# Substitutions in a nanobody against an IstB-like protein

The starting design is a nanobody (VHH) modelled against an IstB-like ATP-binding domain-containing protein from Lactococcus lactis subsp. cremoris. Every structure and change in binding described here comes from computation, not experiment. Numbering is sequential along each chain rather than by an antibody scheme.

Target sequence: MAFAKEVSEYYYTGGEGNTVVSGPAGTGKSHLAMSILKDCLQHTDLTVIFASWSEVLHLIKDSFDNKDSFYSTEYFMEVFRNTDLLVIDDIGSEKITEWSMSLLTEVLDARTKTIITTNLKSDEIRKKYHNRTYSRLFRGIGKKHSILKILKISVLVNCHSRRKQ

Starting nanobody: QVQLQESGGGLVQAGGSLRLSCAASGTKFRIYVMGWYRQAPGKERELVASILISGSTKYADSVKGRFTISRDNAKNTVYLQMNSLKPEDTAVYYCAVPDLGGVRIVGFPDYWGQGTQVTVSS

This is the structural model for those sequences.
Amino acid sequence: MAFAKEVSEYYYTGGEGNTVVSGPAGTGKSHLAMSILKDCLQHTDLTVIFASWSEVLHLIKDSFDNKDSFYSTEYFMEVFRNTDLLVIDDIGSEKITEWSMSLLTEVLDARTKTIITTNLKSDEIRKKYHNRTYSRLFRGIGKKHSILKILKISVLVNCHSRRKQ
Amino acid sequence: QVQLQESGGGLVQAGGSLRLSCAASGTKFRIYVMGWYRQAPGKERELVASILISGSTKYADSVKGRFTISRDNAKNTVYLQMNSLKPEDTAVYYCAVPDLGGVRIVGFPDYWGQGTQVTVSS
């Protein structure tokens, strides 16, 4: 909660760069990402979207053969380009293809700030994605004045959860 | 909830024209796509035309060149100019938008208007 408020405030006060939230399944990554968006909505009139990556890909694929679908690539690019704060939830759980990787890179290129959640560790991301995509995911990480670069929930959960349990 | 108010339907002679309009209200969020579907008796609902907030358009093959979709982003209003109408264009025409709330999972249910009847007599 307090960390979600810190990340939210970083972004709604003009912070840039991406935040990658990684950790094992069931560690509360999506809940944390949602809490960041909810806090942003409580303090601002900014637009926020929480998008399941696998659902986005499914809807786009469906639109290839479904002439009646609104959910084209163009539609999602318009939504993602114009949303003030975006969460892309659970990358790496989908079948990673050249197409899906290219689309993810295009989304990240169209934005200055994006929150990404994943079950993959940093080295697994590097193995499964092209260097270009990896670079885009971690854009802004390593700059001296950016404090919100990589969030490893597995470290926080291991420390706090094991004390309680 | 999004409210959709359609107008402009009616009875028209073949070769004639109609202009449909639909105003969306009841949301503080941008409406990134708006469109028209139609349903003829005994048939399934089909997409007629859609328009993105950027102005990019999509048309069913059966209406291409005869129908023109446009939108006024300031009024959240979409229009369908229907020219050179044919009896096979007879249908109930529905305005539709997707539901994109503040904090939403993509793929939310669409909102539909009540429909407006277009009847083209031969």

The nanobody surrounds F70, on a target loop, with V33 from CDR1, S50 from CDR2, A96 and P98 from CDR3, and framework residues Y37 and L47. Its Y32, L52 and I53 lie against the target helix bearing E74, Y75 and E78. CDR3 reaches a target strand, where the binder's R104 pairs backbone to backbone with the target's F50.

Each mutant is built from and compared with the reference, the best design so far, beginning with this one.

## F29→Y

With F29→Y in CDR1, predicted binding is essentially unchanged. The phenylalanine makes no lasting contact, whereas tyrosine rests on the target's T47 and hydrogen bonds to the backbone of neighbouring V48. New contacts need not bring a net gain, and the starting design remains the reference.

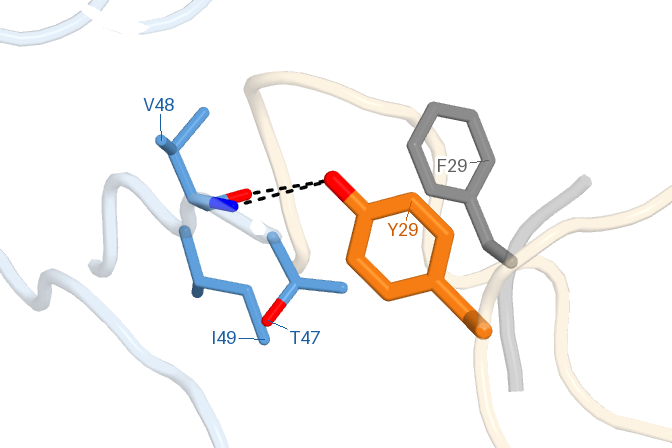
F29→Y beside target T47, V48 and I49, with the old side chain gray, the new one orange and target residues blue. Throughout, dashed lines are the polar contacts of just the one model drawn; the description keeps to bonds found in a majority of the models.

## G101→E

Predicted affinity increases with G101→E in CDR3. Neither residue touches the target consistently, but the pose shifts, and the binder's V103 and I105 form backbone hydrogen bonds with target F50. Replacing a flexible glycine may favor a loop shape that pairs with this strand. The mutant becomes the reference.

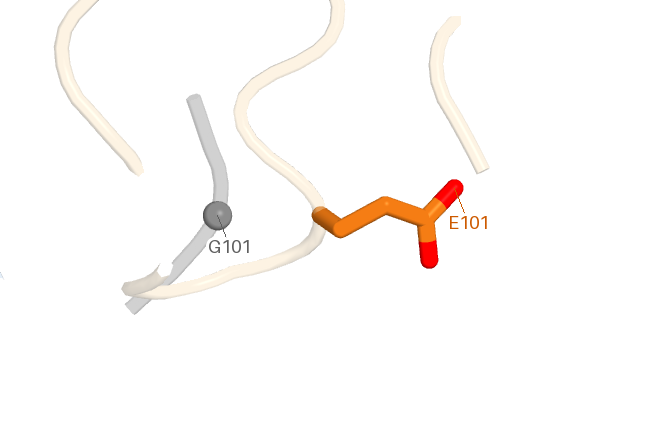
G101→E, with no target residue near enough to be drawn.

## P98→I

P98→I in CDR3 is expected to reduce affinity sharply. Proline nestles against the target's F70, Y71 and Y75, while the mutant has no reliable pose to inspect. Isoleucine may be too bulky for this aromatic cluster, and it is not kept.

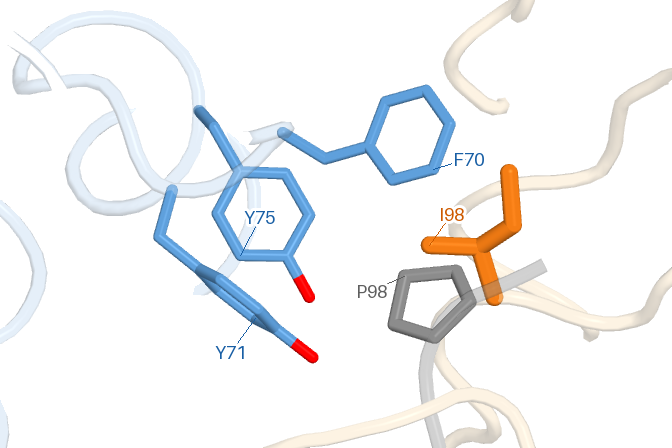
P98→I next to target F70, Y71 and Y75.

## A96→L and I105→L

When CDR3 takes A96→L and I105→L, predicted affinity falls steeply. Position 96 still touches target F70. Position 105 gives up its packing on target I49 and F76 and its backbone bond to F50, now only resting against F50. The binder's V103 loses its bond to that strand too. Crowding at F70 or weaker strand pairing could be responsible, and both substitutions are dropped.

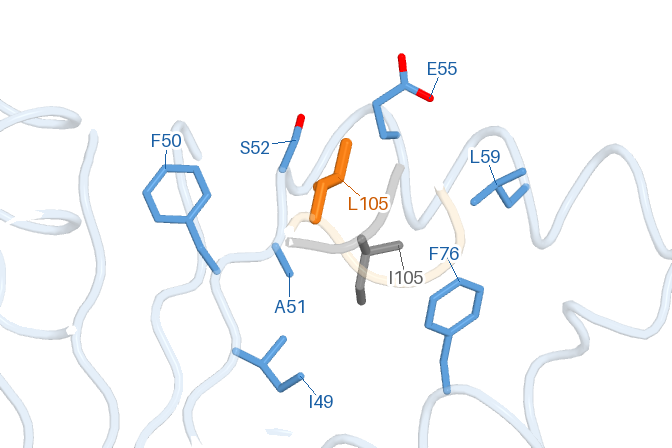
I105→L among target I49, F50, A51, S52, E55, L59 and F76.

## F29→Y and D110→I

Combining F29→Y in CDR1 with D110→I in CDR3 improves predicted binding. Y29 again meets target T47 and the V48 backbone. Position 110 trades a hydrogen bond to target Y71 for packing on both F70 and Y71, rings that plausibly suit a nonpolar partner better than a charged one. F29→Y alone was neutral earlier, which points toward I110, but that substitution is never tested separately. Both enter the reference.

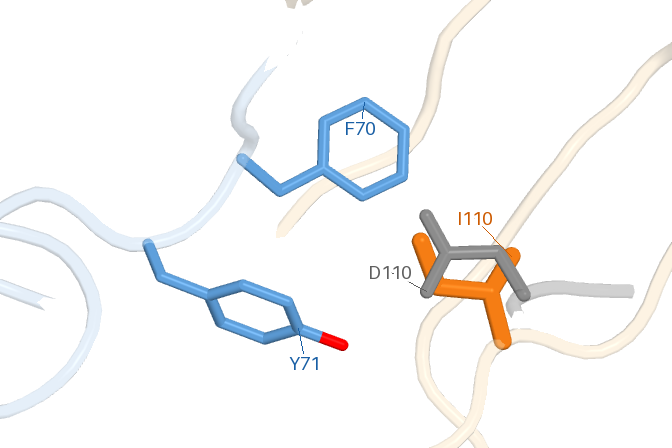
D110→I against target F70 and Y71.

## Y29→R and I105→S

Predicted affinity decreases with Y29→R in CDR1 and I105→S in CDR3. Arginine only grazes target L41, L46 and T47 and lacks tyrosine's bond to the V48 backbone. Position 105 is by now in marginal contact and remains so as serine. The lost tyrosine contacts are the more visible change, though either substitution may contribute. Neither is kept.

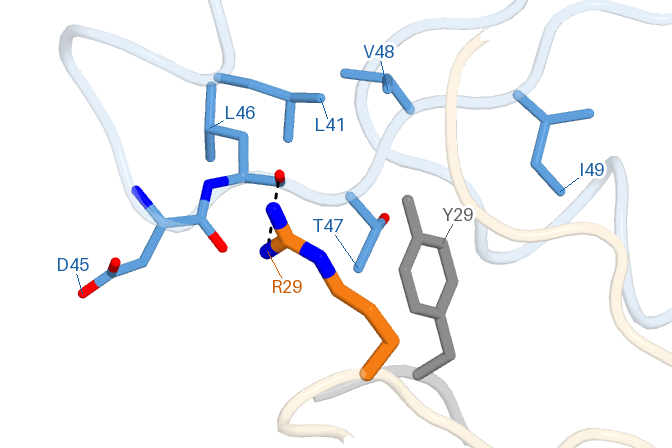
Y29→R near target L41, D45, L46, T47, V48 and I49.

## A96→Y

A96→Y in CDR3 causes a large drop in predicted affinity. Tyrosine touches target F70 as alanine does, but the binder's S50 loses that ring, its L100 leaves target I49, and its F108 loses a backbone bond to target Y71. Together with the earlier leucine mutant, this suggests room for only a small side chain. Alanine stays.

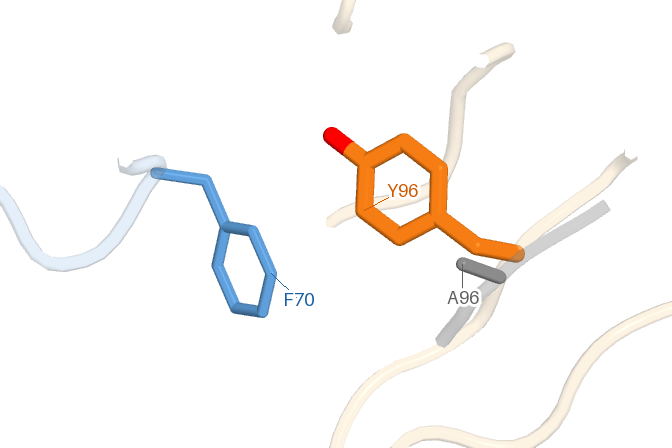
A96→Y beside target F70.

## V103→W

Predicted binding stays about the same with V103→W in CDR3. Valine touches target M34 and L37 on a helix. Tryptophan extends this to target K38, L41, V48 and F50 and adds a backbone bond to F50. The contacts do not explain why so much extra surface brings no benefit, and the reference keeps valine.

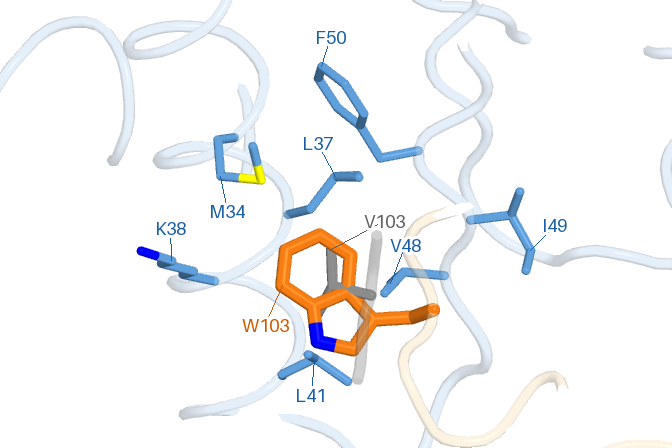
V103→W among target M34, L37, K38, L41, V48, I49 and F50.

## Y32→F and R104→G

Y32→F in CDR1 together with R104→G in CDR3 is expected to reduce affinity. Phenylalanine preserves the packing on target Y75, E78, V79 and N82, and glycine forms a backbone bond to target F50, which arginine only brushes in the reference. However, the binder's L100 and F108 lose target I49 and L59, respectively. A more flexible CDR3 is one possible cause. The pair is set aside.

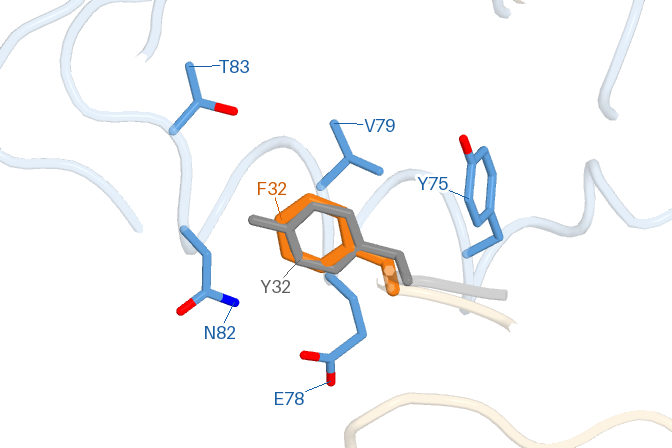
Y32→F against target Y75, E78, V79, N82 and T83.

## P98→E and F108→L

Predicted affinity falls when P98→E and F108→L are made in CDR3. Glutamate hydrogen bonds to target Y75 but leaves F70. In the reference, F108 lies against target E55, V56, L59, Y71 and F76, whereas leucine scarcely reaches Y71. A charge among aromatic rings and a poorly covered hydrophobic patch could each be costly. The reference stands.

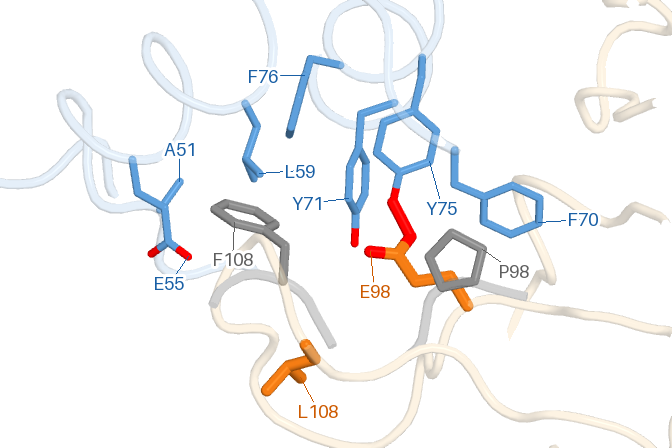
F108→L and P98→E with target A51, E55, L59, F70, Y71, Y75 and F76.

## P98→V and V106→A

The CDR3 pair P98→V and V106→A is expected to enhance affinity. Valine keeps the reference proline's contacts with target F70 and Y75 and adds Y71. Position 106 only skims target E55 before and after. Valine is uncharged and one carbon smaller than isoleucine, so it may fit where glutamate and isoleucine do not, although its effect cannot be separated from that of A106. Both are carried forward.

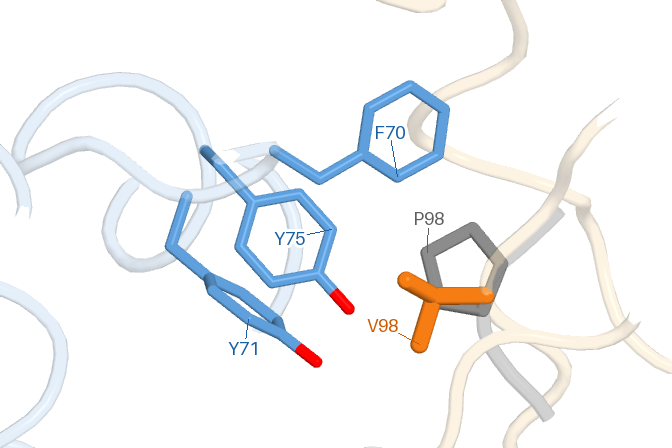
P98→V against target F70, Y71 and Y75.

## S54→N and F108→W

S54→N in CDR2 with F108→W in CDR3 leaves predicted affinity about level. Asparagine hydrogen bonds to target E78, which serine hardly touches. Tryptophan retains phenylalanine's contacts and adds target E55, Y75 and V79, while the binder's L100 loses target I49 and its I105 loses target M34. Gains and losses may cancel, and the reference is unchanged.

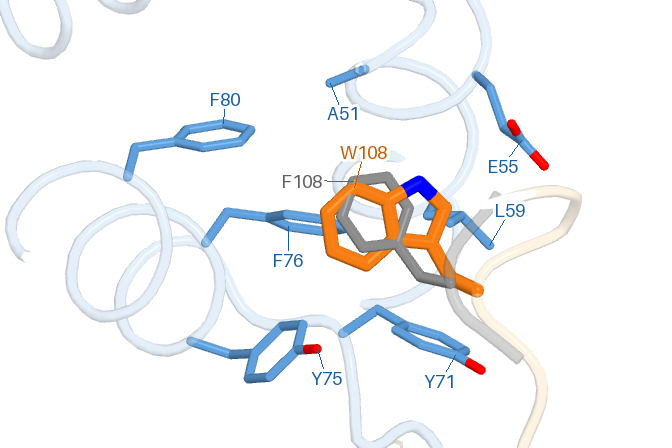
F108→W among target A51, E55, L59, Y71, Y75, F76 and F80.

## G102→H and V103→K

Little changes in predicted binding with G102→H and V103→K in CDR3. Neither new residue holds a contact, so valine's packing on target M34, L37 and L41 disappears, as does glycine's light touch on target V48. Since tryptophan at 103 was also neutral, this patch seems to contribute little. Neither substitution is adopted.

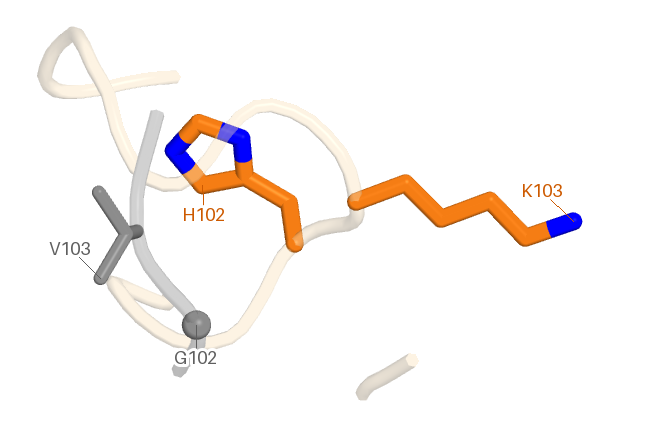
V103→K and G102→H, with the old binder overlaid on the new pose and no target residue near enough to be drawn.

## V33→A and M34→L

Predicted binding is greatly reduced by V33→A and M34→L in the binder's CDR1. Alanine still touches target F70 and Y75, and position 34 stays at the fringe of F70. Nearby, the binder's Y32 loses target Y75 and E78, and its Y29 loses the bond to target V48. The pair may alter how CDR1 is supported, and it is discarded.

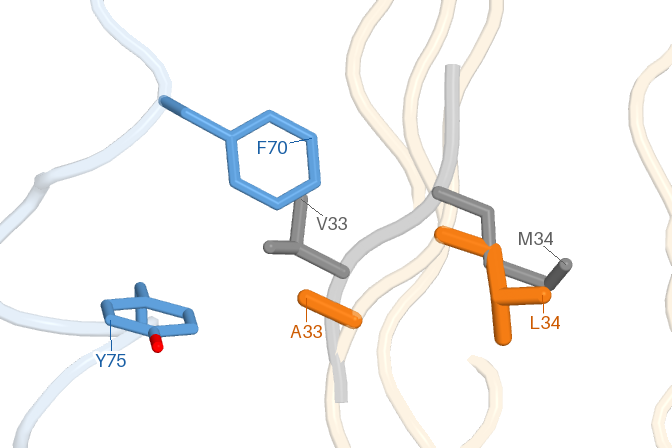
The binder's V33→A and M34→L near target F70 and Y75.

## G35→M and F108→D

With G35→M in CDR1 and F108→D in CDR3, predicted affinity plunges. Methionine presses on target F70, which glycine hardly reaches, and the binder's Y37 loses that ring. Aspartate abandons phenylalanine's packing on target V56, L59, F76 and F80 and its backbone bond to Y71. Both crowding and a charge facing a hydrophobic surface are plausible causes. Neither substitution is retained.

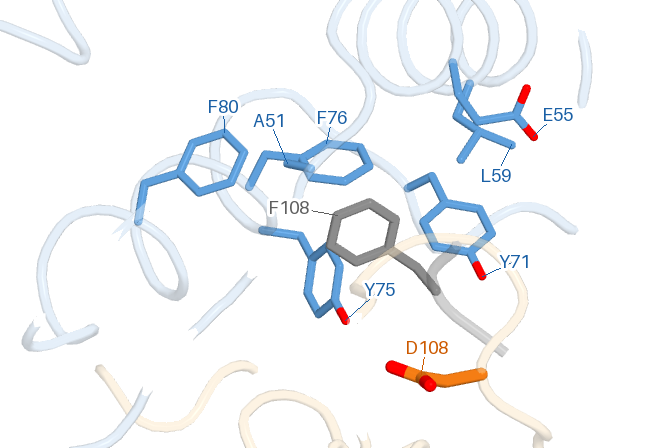
F108→D with target A51, E55, L59, Y71, Y75, F76 and F80.

## M34→V and I53→N

Predicted affinity decreases markedly with M34→V in the binder's CDR1 and I53→N in CDR2. Position 34 still only brushes target F70. Position 53 goes from slight contact with target E78 to a backbone hydrogen bond, while the binder's Y29 loses its bond to target V48. These changes hardly explain so large an effect, but both mutants replacing the binder's M34 fare poorly, hinting at a structural role. The reference is kept.

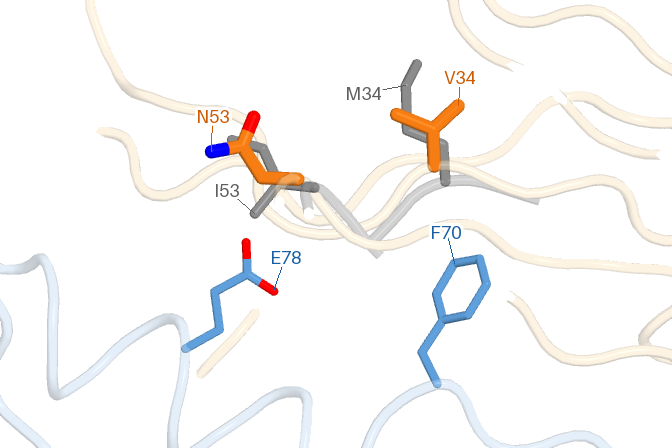
The binder's I53→N and M34→V with target F70 and E78.

## The resulting design

The best design carries F29→Y, G101→E, P98→V, V106→A and D110→I. Its interface is modelled with confidence, and its predicted binding is far better than that of the starting nanobody.

Final nanobody: QVQLQESGGGLVQAGGSLRLSCAASGTKYRIYVMGWYRQAPGKERELVASILISGSTKYADSVKGRFTISRDNAKNTVYLQMNSLKPEDTAVYYCAVVDLEGVRIAGFPIYWGQGTQVTVSS

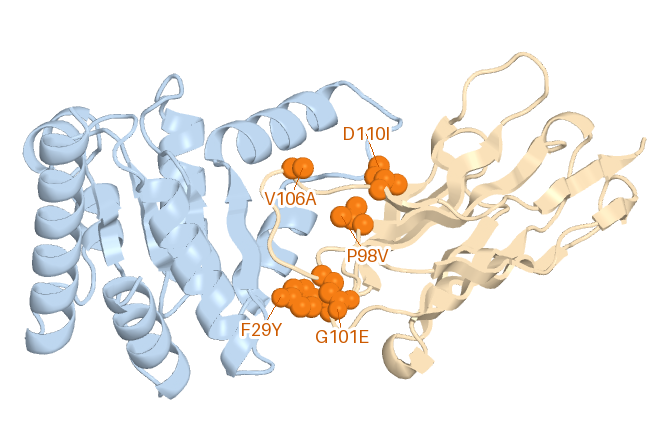
The final complex, with the target pale blue, the binder pale orange and side chains that differ from the start as orange spheres.

## What this target wants from a binder

The predictions favor a close, largely nonpolar fit around the target's F70, Y71 and Y75. On the binder, that means a small alanine at 96, a compact valine at 98 and isoleucine at 110, supported by V33, Y37, L47 and S50. They also favor a large aromatic at binder position 108, phenylalanine or apparently tryptophan, over the target's V56, L59, F76 and F80. The binder's Y32 covers the target helix from Y75 to N82, and its Y29 reaches the edge of the target strand. Glutamate is preferred to glycine at binder position 101, probably for loop shape, while 103 tolerates very different side chains.

The modelled results argue against bulk at binder position 96 and isoleucine at 98. Less certainly, because the substitutions came in pairs, they argue against enlarging the binder's G35, replacing its M34 or R104, putting an acid at 98, or giving 108 a smaller or charged side chain. Extra contacts alone do not reliably raise predicted affinity.